User: How can a binder grip a surface that mixes small hydrophobic patches with many charged and polar side chains? The target is a bacterial isoprenyl transferase, and the binder is a nanobody.

Target: MPNHVAIVMDGNGRWATQRGLRRTEGHKMGEAVVIDIACGAIELGIKWLSLYAFSTENWKRSAEEVRFLMGFNRDVVRRRRENLKEMGVRIRWVGSRPRLWRSVINELAVAEQMTKYNDVITINYCVNYGGRTEIADATRQIAREVAAGRLNPERISESTISRYMQRPDIPDVDLFLRTSGEQRSSNFMLWQAAYAEYIFQDKLWPDYDRRDLWAACEEYASRNRRFGSA

Starting nanobody: DVQLVESGGGLVQAGGSLRLSCAASGFTDDDLIDYWGRQAPGKGREWVSGIIPEDDFAAYASSVKGRFTISRDNAKNTLYLQMNNLKPEDTALYYCAKSLIGKPNREYWGQGTQVTVSS

Predicted complex (target, then binder):
């Protein structure tokens, strides 16, 4: 089983449009899927689950959809954090502050505090996340440490970059999943997923459930058996 | 030198009230969330309530919502928890804490104050 699974939860808008519904209806349907996938990940023994809830590029969507997604993320975190705590989930926010609603940040801060001693699974809830932004921020911090004389620039390595990422304890991604048929990372977990197995699934996020996660993990295991030691 | 000191605990009958205080000193960090937690005998730690006064934001665990009120006096650098309609299940060691938002490995704790609610 993979230790860390990252998921680009794609297809909510398309699911709704195909049915003549507003895109916001697709996002509402996706909430229950997140809970089902958290349960399925626990059943499989996955220890780290990273969910791409809102990217730095999503600010380009319509003002209506952006406002909905901000309120939706705030409300989902508020509604679900006690249930997730009871399941043994440790919740973490991963993302940037600029433009993100303070109310979303505050509800995520509470969720993180409520669940910090849980150890069944860690869920990285990635809101206002961009991989390039994360690397740029790490680079800025490294430059400040060099300027202060606390870091030798000749000693900067891959491990240095990893230590200065927003959450340095996040392990490398083993399995990177994307729903909705698109075959690209879309700036998700760029550093952490450098060696990940990528599986792209055609199913739209509202139609997804833990059985689809099981199937992806089985394919992952099959790939490792085929490409193990000579 | 950072310090958090709780006070105001004690023995109270069910239905009664207490107000807990947490005096803070030595903090220079920005962007902190202040909160109360509790630990009942033989149980794990439970988050009770948190506040970010600058954002006019307070949150409560469902078990205490409507009965407890968190507040902070910024001039005195003191965090409060007003506890009303206390129940025997509220019996616990209550502690205050400060955590850096988005970086929870920067966290500070008080020693705690005991609250005992008799039936």
């Amino acid at each position: 089983m993979p230790n860390h699974v990252a998921i680009v939860m794609d297809g909510n808008g398309r699911w709704a449009t195909q049915r003549g519904l507003r895109r916001t209806e697709g996002h509402k349907m996706g909430e229950a899927v997140v809970i089902d996938i958290a349960c399925g990940a626990i059943e499989l023994g996955i220890k780290w689950l990273s969910l791409y809830a809102f990217s730095t590029e999503n600010w380009k969507r319509s003002a209506e959809e952006v406002r909905f997604l901000m309120g939706f993320n705030r409300d989902v975190v508020r509604r679900r954090r006690e249930n997730l705590k009871e399941m043994g989930v440790r919740i973490r926010w991963v993302g940037s502050r600029p433009r993100l609603w303070r109310s979303v940040i505050n509800e995520l801060a509470v969720a993180e505090q409520m669940t910090k001693y849980n150890d069944v699974i860690t869920i990285n809830y990635c809101v206002n996340y961009g991989g390039r932004t994360e690397i740029a921020d790490a680079t800025r911090q490294i430059a400040r440490e060099v300027a202060a004389g606390r870091l030798n620039p000749e000693r900067i390595s891959e491990s240095t970059i990893s230590r200065y990422m927003q959450r340095p304890d996040i392990p490398d991604v083993d399995l990177f999943l994307r729903t909705s048929g698109e075959q690209r990372s879309s700036n998700f977990m760029l550093w952490q997923a450098a060696y990940a197995e990528y599986i792209f699934q055609d199913k739209l996020w509202p139609d997804y459930d833990r059985r689809d996660l099981w199937a992806a993990c089985e394919e992952y295991a099959s790939r490792n058996r085929r490409f193990g030691s000579a | 030198d950072v310090q958090l000191v709780e006070s105001g605990g004690g023995l109270v009958q069910a239905g009664g009230s207490l107000r807990l205080s947490c005096a803070a000193s030595g903090f220079t960090d920005d962007d902190l969330i202040d909160y109360w937690g509790r630990q009942a005998p033989g149980k794990g730690r439970e988050w009770v309530s948190g506040i970010i006064p600058e954002d006019d934001f307070a949150a409560y665990a469902s078990s205490v919502k409507g009965r407890f009120t968190i507040s902070r006096d910024n001039a005195k650098n003191t965090l409060y928890l007003q506890m009303n309609n206390l129940k025997p299940e509220d019996t616990a060691l209550y502690y205050c804490a400060k955590s850096l938002i988005g970086k929870p490995n920067r966290e500070y704790w008080g020693q705690g104050t005991q609250v005992t609610v008799s039936s």

Expert: It has to cover nonpolar surface while finding partners for the polar groups it shields from water. All structures and outcomes here are computed by a model, so they are plausible but untested. Numbering is sequential along each chain rather than by an antibody scheme.

User: In the binder's CDR1, Ile33 rests against target Gln113. What does p.Ile33Tyr do?

Expert: It is predicted to be helpful, and this mutant becomes the working design. The binder shifts, and Tyr33 lies against target Asn106 and Ala109, hydrogen-bonding to Asn106. A ring with a polar tip probably suits this partly polar helix.

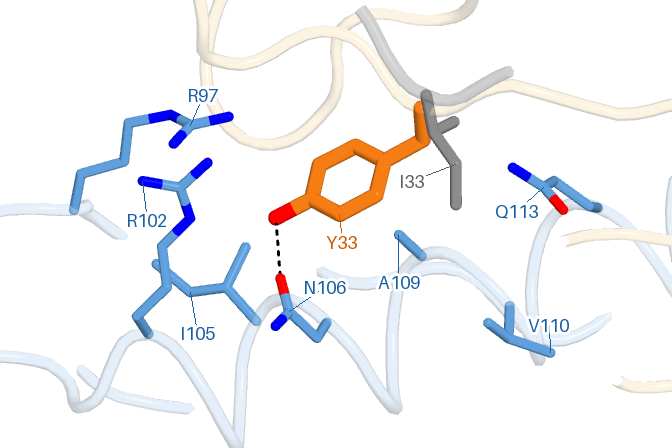
The p.Ile33Tyr site near target Asn106, Ala109 and Gln113, with the old side chain gray, the new one orange and target residues blue. In every panel, a dashed line is a polar contact in that particular model; the text goes by what most predictions agree on, which may be fewer bonds.

User: Binder Asp34 grazes target Gln113, while Asn105 in CDR3 touches and hydrogen-bonds to target Arg167. What about p.Asp34Ile with p.Asn105Leu?

Expert: The pair is predicted to be very harmful. No reliable binding arrangement emerges, and neither substitution can be blamed alone.

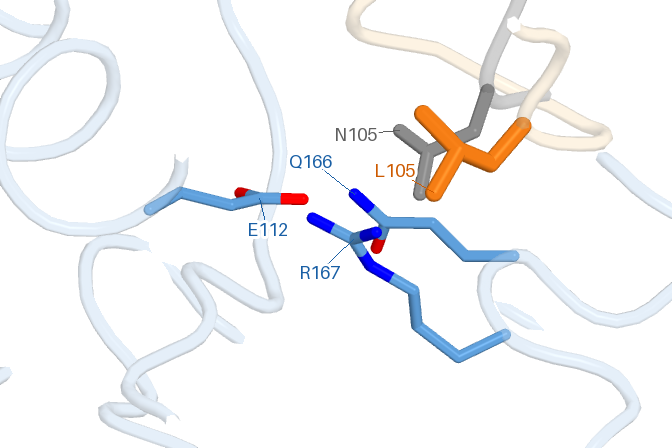
The p.Asn105Leu site with target Glu112, Gln166 and Arg167.

User: And p.Asn105Glu alone, facing that same arginine?

Expert: This is predicted to be very harmful. Glu105 forms a salt bridge with target Arg167, but the binder moves and its Tyr33 leaves target Asn106 and Ala109. The charge pair may not repay that displacement.

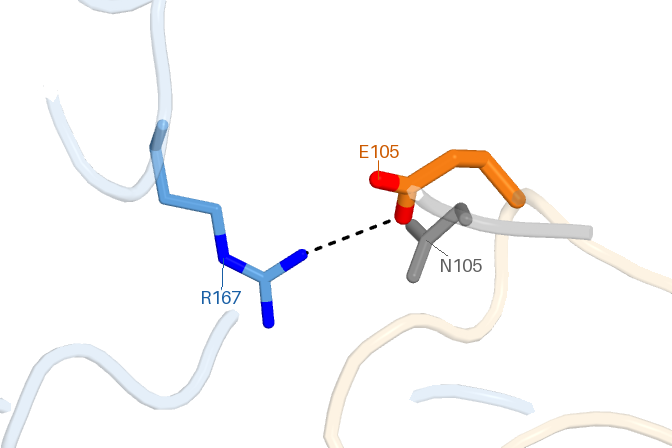
The p.Asn105Glu site with target Arg167, the old binder overlaid on the new pose.

User: Ile101 in CDR3 nestles against target Trp93, Ile105 and Ala109, its backbone hydrogen-bonded to Arg97. How does p.Ile101Asp fare?

Expert: It is predicted to be severely harmful, leaving no dependable model of the complex. Burying a carboxylate in that hydrophobic patch is probably too costly.

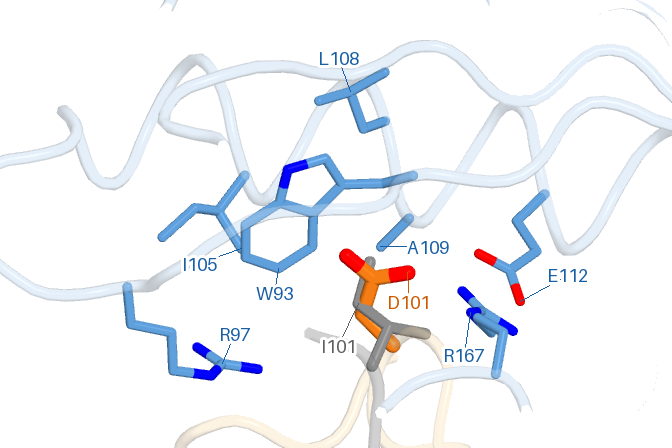
The p.Ile101Asp site with target Trp93, Arg97, Ile105 and Ala109.

User: Binder Tyr35 leans on target Gln113, and Glu54 in CDR2 forms a salt bridge with target Arg102. What of p.Tyr35His plus p.Glu54Tyr?

Expert: Together they are predicted to be very harmful. His35 touches target Lys116, and Tyr54 meets Arg102 without a complementary charge. Either the lost Gln113 packing or the lost salt bridge could contribute.

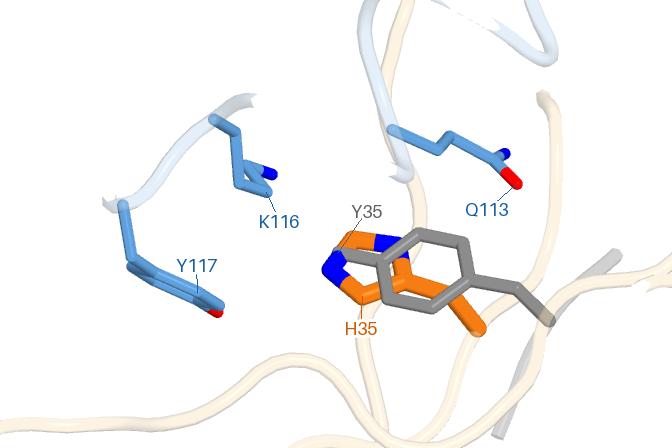
The p.Tyr35His site with target Gln113, Lys116 and Tyr117.

User: Asp31 in CDR1 makes salt bridges with target Arg97 and Arg102. Suppose p.Asp31Arg is combined with p.Asp34Asn, at the position skimming target Gln113?

Expert: That mutant is predicted to be highly harmful, and the binder cannot be placed with confidence. Repulsion among arginines is plausible, though losing Asp34 may also matter.

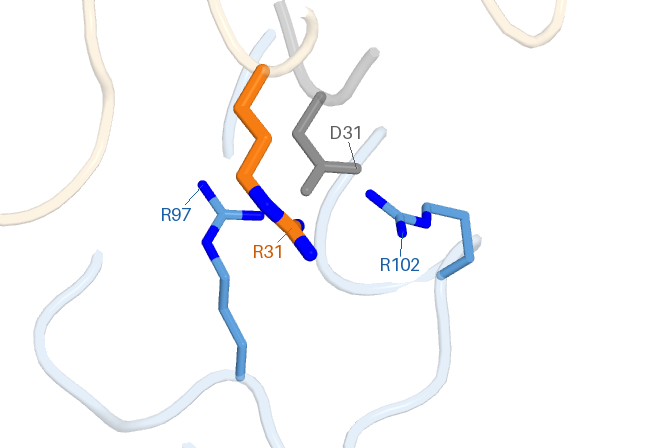
The p.Asp31Arg site with target Arg97 and Arg102.

User: Gly102 in CDR3 brushes target Trp93, Gly95, Arg97 and Gln166. What happens with p.Gly102Val?

Expert: It is predicted to be harmful. Val102 contacts target Arg97, but binder Ile101 loses its backbone hydrogen bond to that residue, and binder Lys103 its packing there. Glycine probably lets the loop approach more closely.

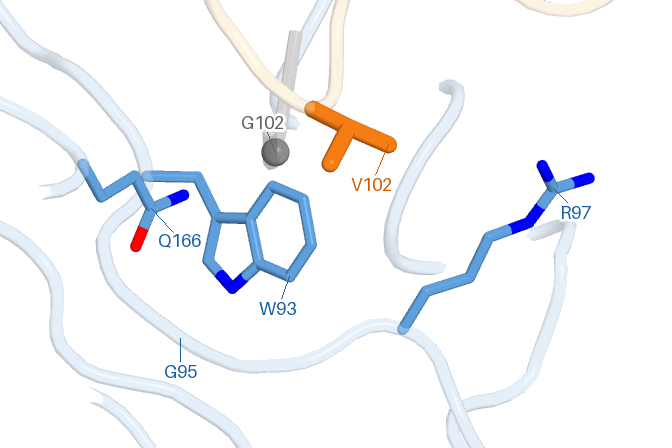
The p.Gly102Val site with target Trp93, Gly95, Arg97 and Gln166.

User: What does p.Asp34Arg do by itself, where the aspartate only just reaches target Gln113?

Expert: It is predicted to be very harmful, with no trustworthy placement of the binder. So faint a contact doesn't explain this; Asp34 may instead support the binder's own loop structure.

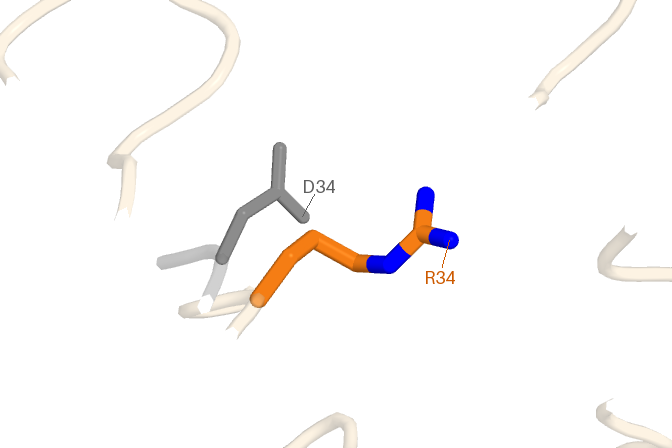
The p.Asp34Arg site, with no target residue near enough to draw.

User: Binder Tyr33 engages target Asn106 and Ala109, and Lys103 in CDR3 lies along target Arg97. How about p.Tyr33Leu with p.Lys103Pro?

Expert: The combination is predicted to be very harmful. Leu33 only skims target Ala109 and Gln113, while Pro103 meets target Gln166 and Arg167. Losing tyrosine's reach and hydrogen bond may be responsible, but this mutant alone cannot show it.

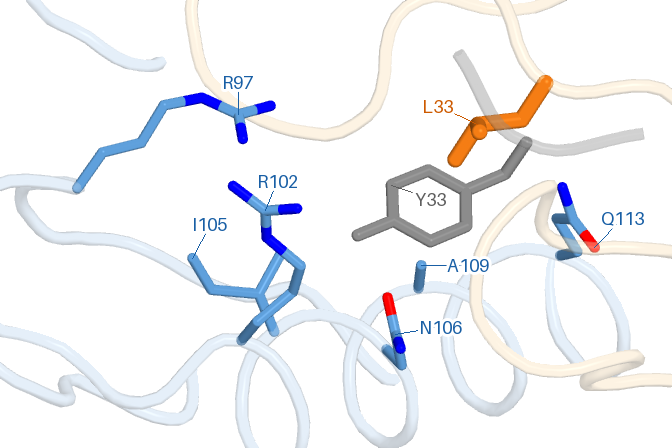
The p.Tyr33Leu site with target Asn106, Ala109 and Gln113.

User: Binder Asp34 and Pro104 lightly touch target Gln113 and Gln166, respectively. What about p.Asp34Leu with p.Pro104Leu?

Expert: They are predicted to be strongly harmful, and no convincing complex results. Either could disturb the shape of a binding loop.

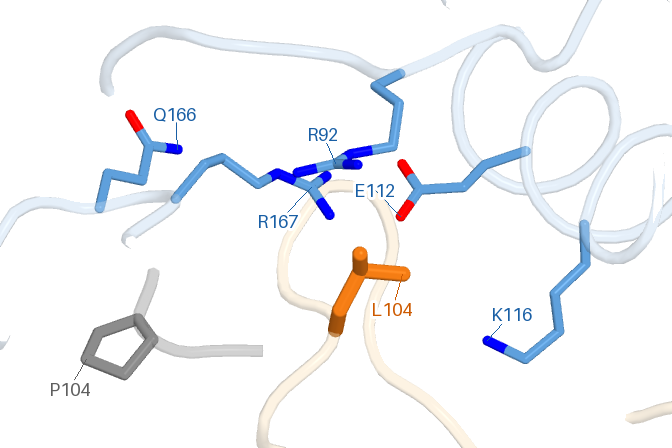
The p.Pro104Leu site, overlaid on the earlier design's pose, with target Glu112, Gln166 and Arg167.

User: And p.Asp34Leu with p.Phe57Thr, where the CDR2 phenylalanine grazes target Arg81 and Glu107?

Expert: This too is predicted to be very harmful, again without a reliable pose. Every mutant lacking Asp34 behaves this way, so Thr57 need not be the cause.

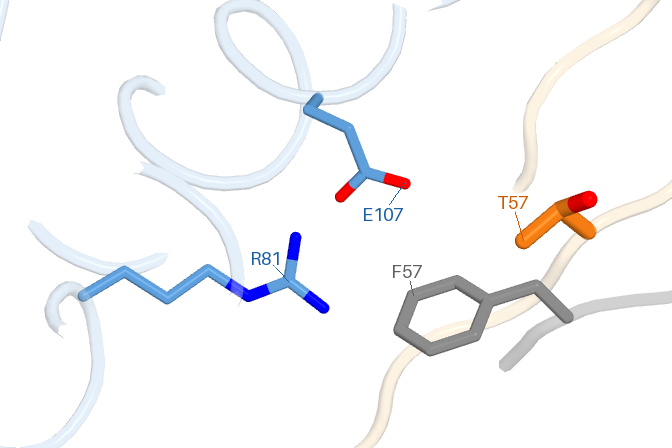
The p.Phe57Thr site with target Arg81 and Glu107.

User: What if p.Phe57Tyr alters that lightly engaged ring, while p.Asp31Gln replaces the partner of target Arg97 and Arg102?

Expert: The pair is predicted to be harmless but no improvement, so the working design stays. Gln31 touches and hydrogen-bonds to target Arg97, while Tyr57 lies against target Arg78 and hydrogen-bonds to Arg81. These contacts may offset the lost salt bridges.

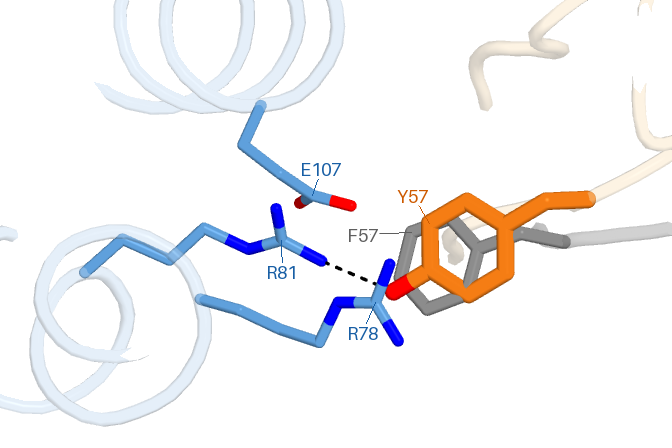
The p.Phe57Tyr site with target Arg78, Arg81 and Glu107.

User: Binder Glu54 pairs with target Arg102. What follows from p.Glu54Lys?

Expert: The reversal is predicted to be very harmful. Lys54 puts a positive charge beside Arg102, probably turning attraction into repulsion.

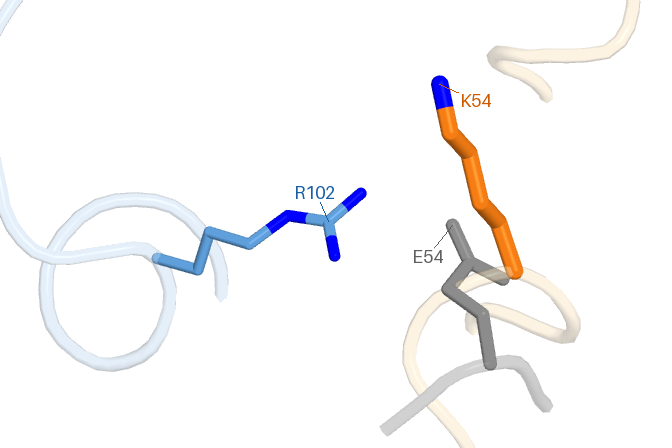
The p.Glu54Lys site with target Arg102, the old binder overlaid on the new pose.

User: Asp30 in CDR1 brushes target Arg102, and Ile52 in CDR2 sits against target Asn106 and Val110. How do p.Asp30Tyr and p.Ile52Gln fare together?

Expert: They are predicted to be harmful. Tyr30 finds no lasting partner, while Gln52 keeps the packing and adds a hydrogen bond to target Glu107. Less negative charge near Arg102, or more polarity against Val110, might account for the result.

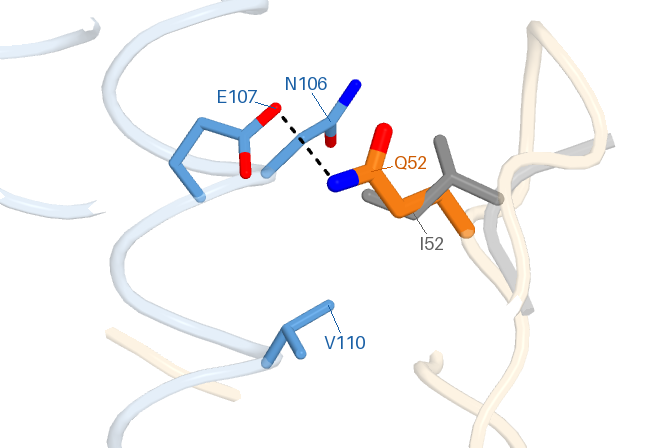
The p.Ile52Gln site with target Asn106, Glu107 and Val110.

User: And p.Ile52His alone, at that contact with target Asn106 and Val110?

Expert: Histidine is predicted to be very harmful. It still meets Asn106 but loses Val110, suggesting that an aliphatic side chain fits the valine better.

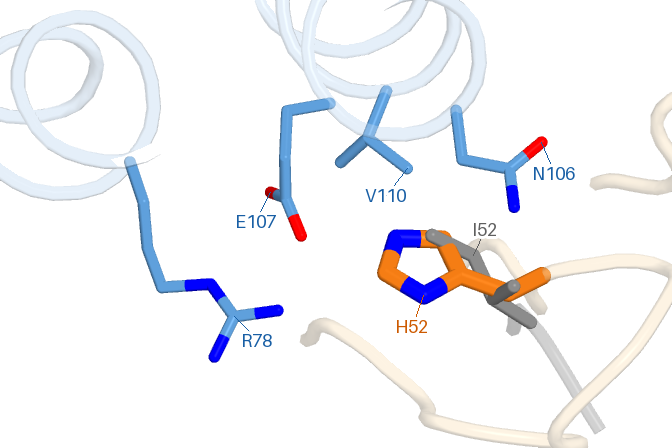
The p.Ile52His site with target Asn106, Glu107 and Val110.

User: Binder Lys103 rests on target Arg97. What does p.Lys103Pro do alone?

Expert: It is predicted to be helpful and joins Tyr33 in the working design. Pro103 makes a backbone hydrogen bond to target Arg97 and contacts Gln166, perhaps by holding CDR3 in a suitable shape. This points to Leu33 as the problem in the earlier pairing.

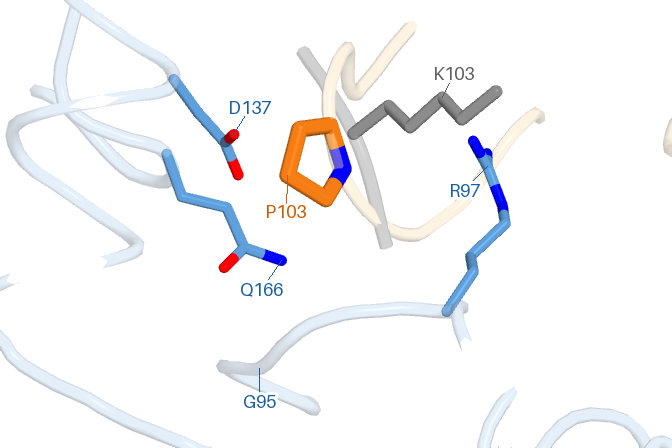
The p.Lys103Pro site with target Arg97 and Gln166.

User: Gly50 in CDR2 hardly reaches target Gln113, while binder Asn105 hydrogen-bonds to target Arg167 and the backbone of Gln166. What about p.Gly50Ser with p.Asn105Trp?

Expert: The pair is predicted to be very helpful, and both enter the working design. Ser50 hydrogen-bonds to target Gln113, and Trp105 spreads across target Trp93, Val94, Gln166 and Arg167, although binder Glu54 loses its salt bridge. Both the broad indole and the new hydroxyl may contribute; their effects are not separated.

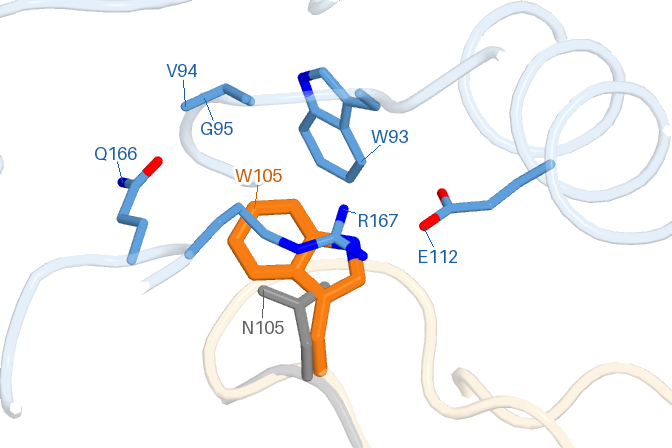
The p.Asn105Trp site with target Trp93, Val94, Gln166 and Arg167.

User: Which design is best overall?

Expert: The one carrying p.Ile33Tyr, p.Gly50Ser, p.Lys103Pro and p.Asn105Trp is predicted to be far better than the start, with a confidently modelled interface.

Its sequence: DVQLVESGGGLVQAGGSLRLSCAASGFTDDDLYDYWGRQAPGKGREWVSSIIPEDDFAAYASSVKGRFTISRDNAKNTLYLQMNNLKPEDTALYYCAKSLIGPPWREYWGQGTQVTVSS

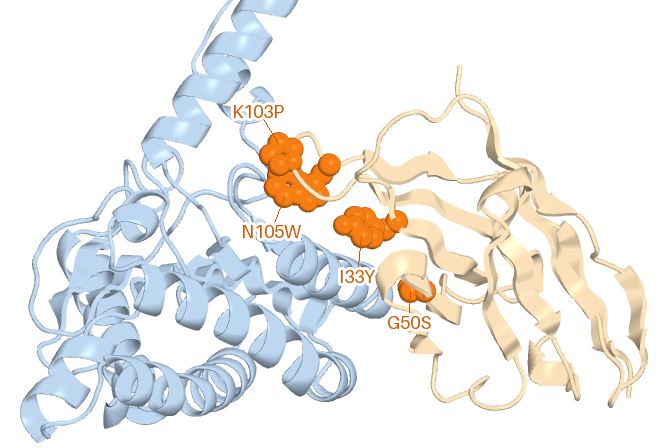
The whole final complex, target pale blue and binder pale orange, with side chains that differ from the start as orange spheres.

User: What does this target want from a binder?

Expert: The predictions favor hydrophobic cover around target Trp93, supplied by binder Ile101 and Trp105. Between them, glycine at 102 and proline at 103 appear to help the backbone hydrogen-bond to target Arg97.

Along the target helix from Arg102 to Gln113, they favor a binder with tyrosine at 33, an aliphatic residue at 52 and possibly a small hydroxyl at 50, with Tyr35 and Trp47 adding aromatic packing. Acidic partners complete the modelled interface: binder Asp31 for target Arg97 and Arg102, and binder Glu107 for target Lys116.

They disfavor binders with a carboxylate at 101 or 105, positive charge at 54, valine at 102, leucine at 33 or histidine at 52. They also favor keeping Asp34, even though it scarcely meets the target.